Engineer: The target is a PaaI family thioesterase from Rhodospirillales, possibly just one domain of the protein. The site combines a helix near its N-terminus with the end of a later helix and nearby loops and strands. The binder is a nanobody.

Target sequence: MSLETPARSFIEAIITGAPLARKLGVTLTAVGSDTIELALPFSPGNVTVGETVHGGTIASLIDIAGAGLSTLAADPARHTRGSTSSLVINYLRPANGVDLAAKGTILRAGRDTVISEIEVAGPDGKLVAKGTVTSRLA

Starting nanobody: QVQLQESGGGLVQPGGSLRLSCIASGRTSSLLLMGWFRQVPGKERTFVSGILLSLGITYYVNSVKGRFTISRDRAKNTVYLQMNSLKPEDTAVYYCAAARGVDDFDYWGQGTQVTVSS

Modelled complex:
Amino acid sequence: MSLETPARSFIEAIITGAPLARKLGVTLTAVGSDTIELALPFSPGNVTVGETVHGGTIASLIDIAGAGLSTLAADPARHTRGSTSSLVINYLRPANGVDLAAKGTILRAGRDTVISEIEVAGPDGKLVAKGTVTSRLA
Amino acid sequence: QVQLQESGGGLVQPGGSLRLSCIASGRTSSLLLMGWFRQVPGKERTFVSGILLSLGITYYVNSVKGRFTISRDRAKNTVYLQMNSLKPEDTAVYYCAAARGVDDFDYWGQGTQVTVSS
């Protein structure tokens, strides 16, 4: 068991504490000022057919990562809320019976818009999906 | 640099209420998080509750959920901790803290004593 700082525990709770993220078992594995890494464990409840992870599950992982990045990028002097305005995903390879990792980076943080890129890969490091998340801050 | 000043502590009976305040001054625009910690003599300081200053998302440890509410007044750079249904085990020095980043809390107030005793 590793110790986590109170700030890190708070950030993890913000990013992965929503009911959907908890239901999926999403955990925060790394975070920086403009980067995020999440883990999604395999579960038979998250598949489309056989052991293939559902595209909607992958989309949820990508959306959680993008929302997390936009939350961290929000300007306390300007913004009081945020939401995802668009989510564009290319599904590149099936994920069969494996845990997934999402690695996200901010591509651009404008005044009220954050654009993030999220890459999803399995244990072999090969890209399963790549998404662009556009977040609006208000 | 940021300065934090707590107020609102005191002595109350079990079941009573107190409202703590923390005023932030200085370079507050760089702050990401503010929160409350508490410390019982002889023990380590423990996290109680926090708020994300940008979006207002709140967090509470299980022992205070439903009894404590963190909130903020953005215009006054002030964070509050409303403490209801107080129990003797809530007795501690309460510290306001603030963080600029995701790793740790960087700034601390001097603390305010809360005592719950009959």

How do they meet?

Analyst: Every structure and outcome here is computed, not measured in an assay. Numbering runs sequentially along each chain, without an antibody scheme. The binder covers Pro6, Ala7, Phe10, Ile11, Ala13 and Ile14 on the target's first helix with largely hydrophobic side chains, while part of CDR2 meets the target's stretch from Thr71 to Arg81. Each round is compared with the baseline, the best design so far.

Engineer: In the model, does p.Ser54Gly in CDR2 tighten or loosen the complex?

Analyst: It loosens the modelled complex, so serine stays. Ser54 rests against the target's Ala74 and Pro76. With glycine, the binder cannot be placed reliably, leaving no new contacts to interpret. Removing the side chain may cost packing and make the loop too flexible.

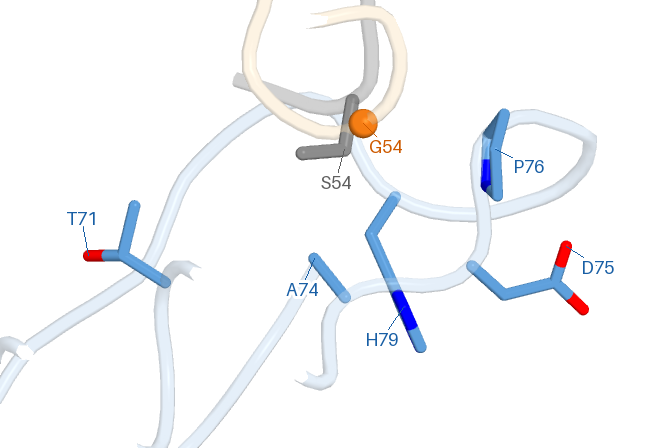
Mutation p.Ser54Gly, with the old side chain gray, the new residue orange, and target residues including Ala74 and Pro76 blue. The close-ups each come from a single predicted structure, whose polar contacts are dashed; the text goes by what most predictions agree on, which may be fewer bonds.

Engineer: Is predicted binding weaker or stronger with p.Tyr59Leu, also in CDR2?

Analyst: Stronger in the prediction, and this becomes the baseline. Leucine covers the target's Phe10 and Ala13 just as tyrosine does, while the binder's Phe47 loses contact with target Pro6. The contacts alone don't explain the gain, though a compact, fully nonpolar side chain may suit this hydrophobic patch better.

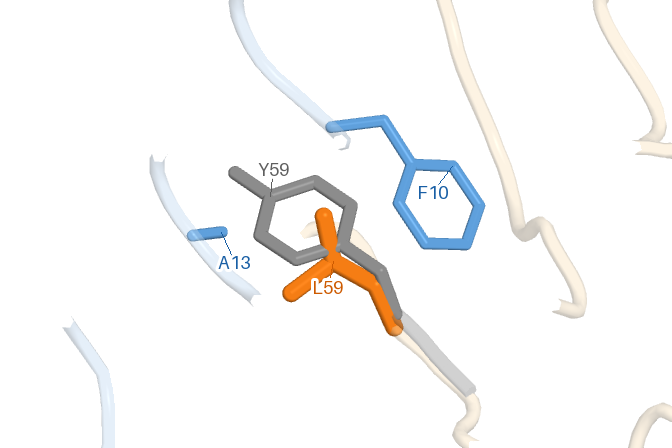
Mutation p.Tyr59Leu beside target Phe10 and Ala13.

Engineer: Can p.Leu31Val in CDR1 be regarded as beneficial for engaging the target?

Analyst: No, it is predicted to be inconsequential, and leucine remains. Either side chain only grazes the target's Pro76, which suggests that this position contributes little. A contact between binder Phe47 and target Phe10 disappears without evident cost.

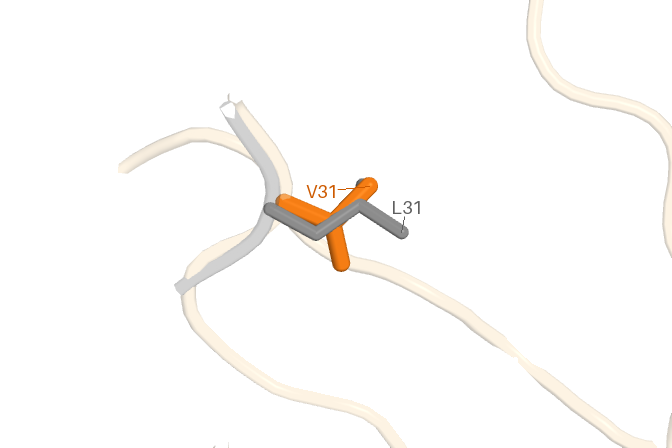
Mutation p.Leu31Val, with no target residue near enough to draw.

Engineer: Does p.Ile57Thr in CDR2 make the computed complex tighter or looser?

Analyst: Looser, as computed, so it is dropped. Both residues lie against the target's Ile14, and the binder's Leu52 even gains a contact with target Thr71. Threonine is smaller and carries a hydroxyl, so it probably offers Ile14 a poorer hydrophobic partner.

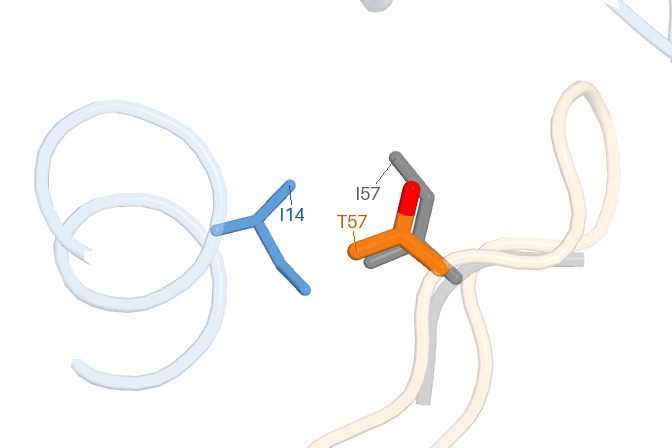
Mutation p.Ile57Thr beside target Ile14.

Engineer: Weaker or stronger: the binder with p.Gly101Asn in CDR3?

Analyst: Far weaker, by prediction, so glycine stays. Gly101 has no consistent contact with the target, and asparagine merely brushes target Ala7, which hardly accounts for the loss. Glycine allows backbone shapes that other residues find costly, and CDR3 may rely on one to position its neighbours.

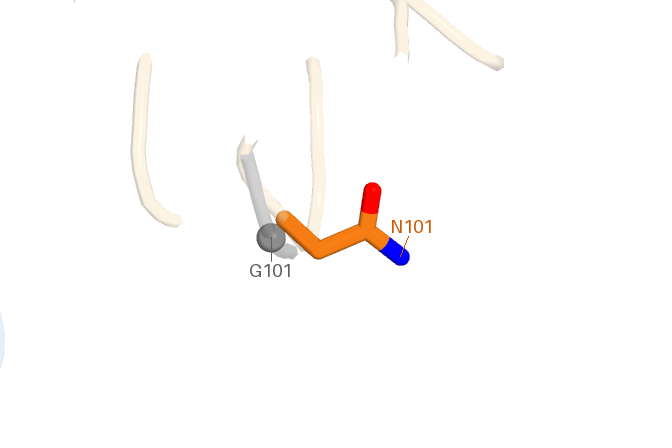
Mutation p.Gly101Asn, with no target residue within drawing range.

Engineer: Does p.Leu53Trp in CDR2 count as beneficial for binding?

Analyst: No, it is detrimental in the model and is not kept. Leucine sits against the target's Pro76, whereas tryptophan scarcely reaches it. The binder's Leu32 gains packing against target Ile11, but that does not compensate. The bulky indole may fit poorly beside this target loop.

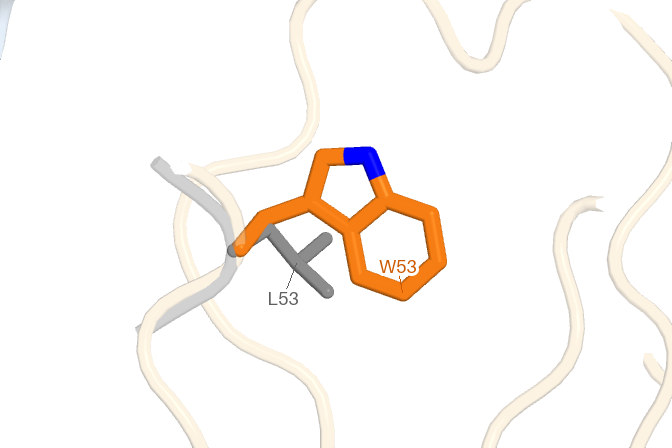
Mutation p.Leu53Trp, with the old binder overlaid on the new pose and no target residue close enough to show.

Engineer: Is p.Phe105Leu in CDR3 expected to tighten or loosen the complex?

Analyst: It is expected to loosen it greatly, so phenylalanine remains. Phe105 covers the target's Pro6 and Ala7 at the start of the helix, and the leucine variant has no dependable placement. Aromatic rings often stack well on proline, so the flat face may supply something that hydrophobicity alone cannot.

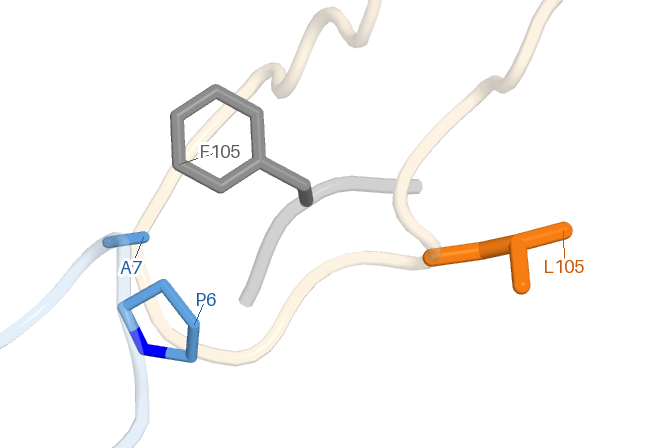
Mutation p.Phe105Leu, overlaid on the earlier design's pose, with target Pro6 and Ala7.

Engineer: With p.Ser54Ile in CDR2, is the binder weaker or stronger?

Analyst: Predicted binding is much weaker, and the baseline stands. Serine fits beside the target's Ala74 and Pro76, but with isoleucine the model settles on no trustworthy arrangement. A branched side chain may crowd the loop. Since glycine also loses, the position seems to favor a small side chain, perhaps specifically a polar one.

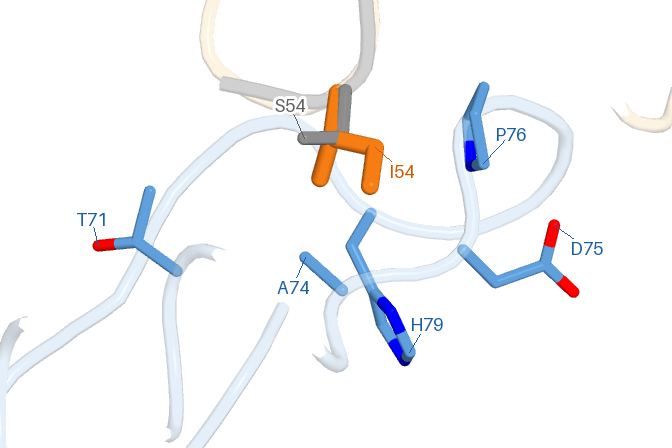
Mutation p.Ser54Ile, overlaid on the earlier design's pose, with target residues including Ala74, Asp75 and Pro76.

Engineer: Can p.Leu55Asp, next along CDR2, be considered helpful for engagement?

Analyst: No, it is predicted to be highly detrimental and is discarded. Leu55 nestles among the target's Thr71, Ala74, His79, Thr80 and Arg81, while the aspartate variant's position is uncertain. Despite the nearby arginine, this pocket probably rewards nonpolar packing, and burying a carboxylate means stripping away its water.

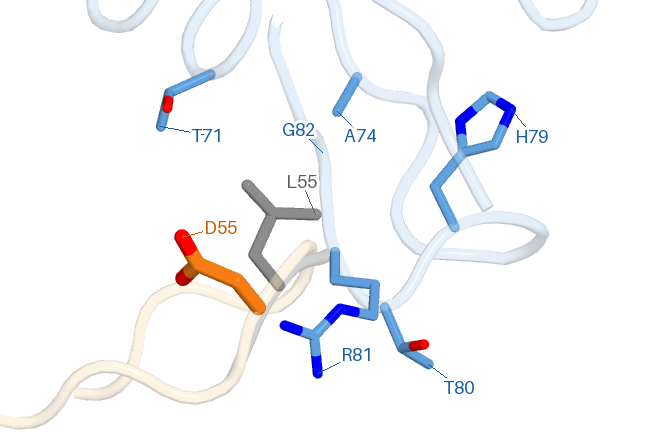
Mutation p.Leu55Asp among target residues including Thr71, Ala74 and Arg81.

Engineer: Does p.Ile57Val in CDR2 tighten or loosen the modelled complex?

Analyst: It loosens the modelled complex, so it is set aside. As with threonine, contact with target Ile14 persists and binder Leu52 picks up target Thr71. Valine is nonpolar, so polarity alone cannot explain both losses. The shared reduction in size is the likelier cause.

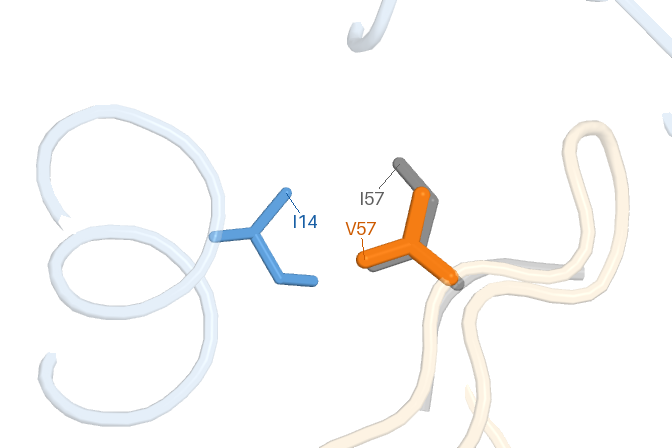
Mutation p.Ile57Val next to target Ile14.

Engineer: And p.Ile57Phe at the same position: weaker or stronger?

Analyst: Stronger, as predicted by the model, and it joins Leu59 in the baseline. The partner is still the target's Ile14. Two smaller residues lose here and a larger one wins, which suggests that the ring covers the same hydrophobic surface more fully.

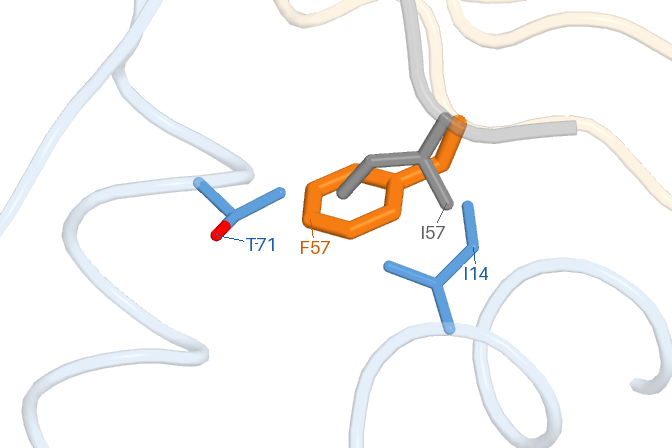
Mutation p.Ile57Phe with target Ile14 and Thr71.

Engineer: Is p.Leu53Val in CDR2 beneficial for engaging the target?

Analyst: No, it makes essentially no predicted difference, so leucine is retained. Valine keeps the packing against target Pro76 that tryptophan largely gives up. A modest aliphatic side chain appears sufficient here.

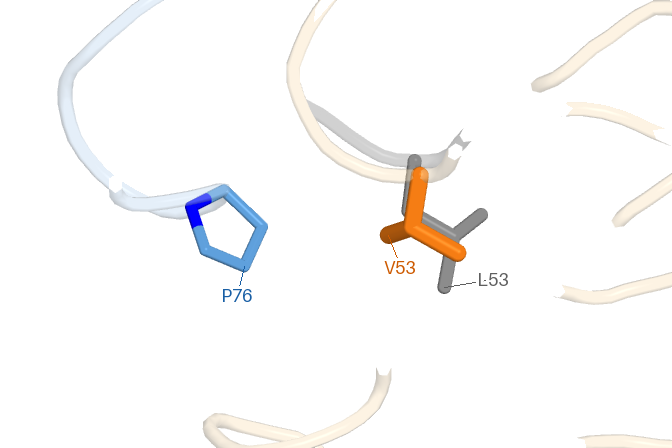
Mutation p.Leu53Val beside target Pro76.

Engineer: In the computation, does p.Leu32Ala in CDR1 tighten or loosen the complex?

Analyst: It loosens the computed complex sharply, and leucine stays. Leu32 only skims the target's Ile11 and Leu72, and alanine makes no lasting contact. Elsewhere, binder Leu53 comes off target Pro76, and binder Asp103 loses both its backbone hydrogen bond to target Thr5 and its salt bridge with target Arg8. Those losses span CDR2 and CDR3, so Leu32 may brace both loops.

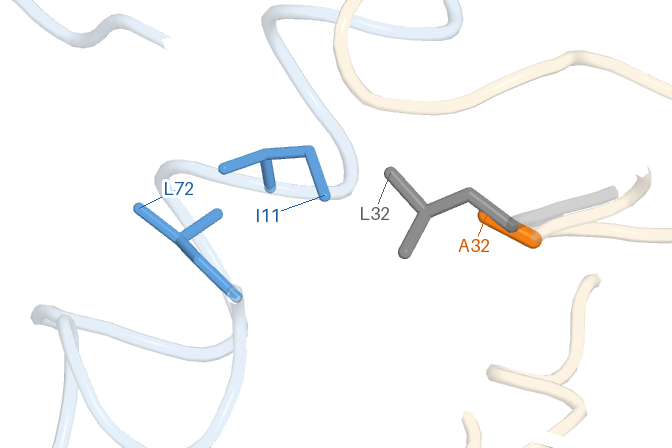
Mutation p.Leu32Ala with target Ile11 and Leu72.

Engineer: Weaker or stronger: the binder carrying p.Leu55Phe in CDR2?

Analyst: Predicted binding is stronger, and the mutation is carried forward. The ring keeps leucine's contacts with the target's Thr71, Ala74, Thr80 and Arg81, gives up His79, and reaches the strand residues Gly82 and Leu137. Binder Ser54 loses its contact with target Ala74. Fuller occupation of the pocket plausibly outweighs those losses.

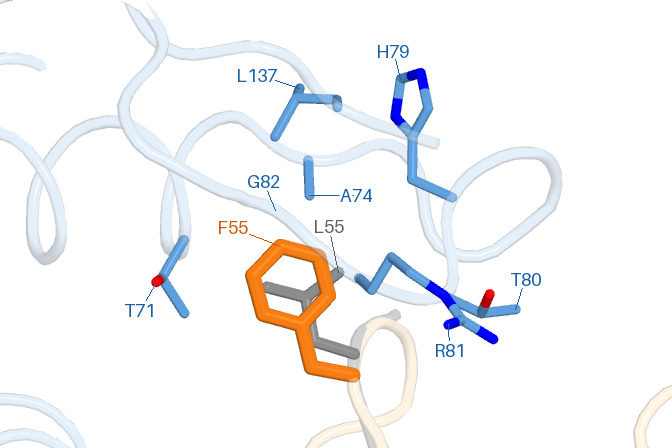
Mutation p.Leu55Phe among target residues including Thr71, Arg81, Gly82 and Leu137.

Engineer: Can p.Leu59Pro in CDR2 be regarded as beneficial?

Analyst: No, it is severely detrimental in the prediction, so Leu59 stays. Proline still meets the target's Phe10 and Ala13. Binder Phe105 gains contact with target Phe10, while binder Leu53 loses target Pro76. Proline restricts the backbone and lacks an amide hydrogen, so it may distort CDR2 even while its own contacts survive.

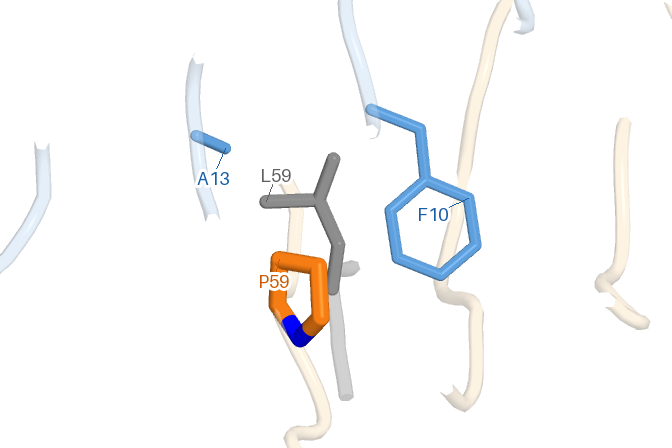
Mutation p.Leu59Pro beside target Phe10 and Ala13.

Engineer: Does the modelled complex tighten or loosen with p.Asp104Arg in CDR3?

Analyst: It loosens in the model, and aspartate is kept. Asp104 lies against the target's Thr5, whereas arginine makes only glancing contact with target Ala7. Binder Val102 gains a hydrogen bond between its backbone and that of target Arg8, but loses its packing on target Leu72. The loop seems to shift, and a positive charge may be unwelcome near Arg8.

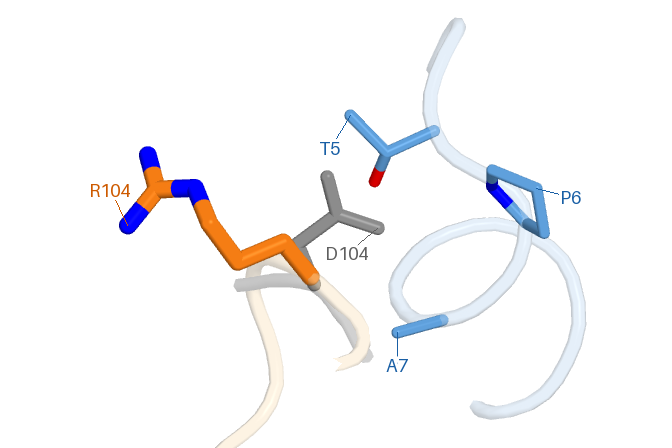
Mutation p.Asp104Arg with target Thr5, Pro6 and Ala7.

Engineer: Is binding weaker or stronger with p.Gly50Arg in CDR2?

Analyst: Far weaker, according to the prediction, so the baseline is unchanged. Gly50 lightly touches the target's Phe10, and the arginine variant yields no reliable binding geometry. A long, charged side chain probably intrudes on space that the target's helix needs.

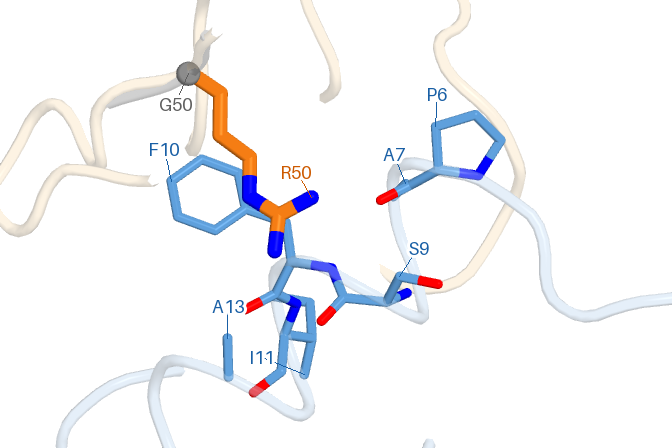
Mutation p.Gly50Arg, overlaid on the earlier design's pose, with target residues including Pro6, Phe10 and Ala13.

Engineer: Which design comes out best overall?

Analyst: The one combining p.Tyr59Leu, p.Ile57Phe and p.Leu55Phe, all in CDR2. It is predicted to bind far better than the starting nanobody, and its interface is modelled with confidence.

Final sequence: QVQLQESGGGLVQPGGSLRLSCIASGRTSSLLLMGWFRQVPGKERTFVSGILLSFGFTLYVNSVKGRFTISRDRAKNTVYLQMNSLKPEDTAVYYCAAARGVDDFDYWGQGTQVTVSS

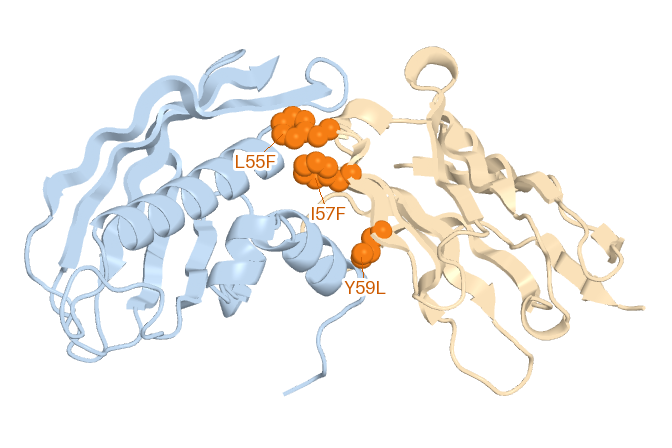
The whole final complex, with the target pale blue, the binder pale orange, and side chains that differ from the start as orange spheres.

Engineer: So what does this target want from a binder?

Analyst: The predictions favor hydrophobic coverage of two neighbouring surfaces. On the target's first helix, they favor the binder's aromatic Phe105 over Pro6 and Ala7, its aliphatic Leu59 against Phe10 and Ala13, and its large Phe57 against Ile14. The binder's Leu33, Phe37, Phe47, Leu52 and Val102 complete that face, though no round varies them.

On the second surface, they favor binder Phe55 reaching into the pocket by target Gly82 and Leu137, with serine at binder position 54 and leucine or valine at 53 beside target Pro76. Polar links, also untested by mutation, run from binder Arg74 to the backbone of target Pro76, and from binder Asp103 to target Thr5 and Arg8.

Within the binder, the predictions also favor keeping Leu32, Gly50 and Gly101, although they hardly contact the target. They argue against tryptophan at 53, glycine or isoleucine at 54, negative charge at 55, smaller side chains at 57, proline at 59, charge reversal at 104 and loss of the ring at 105.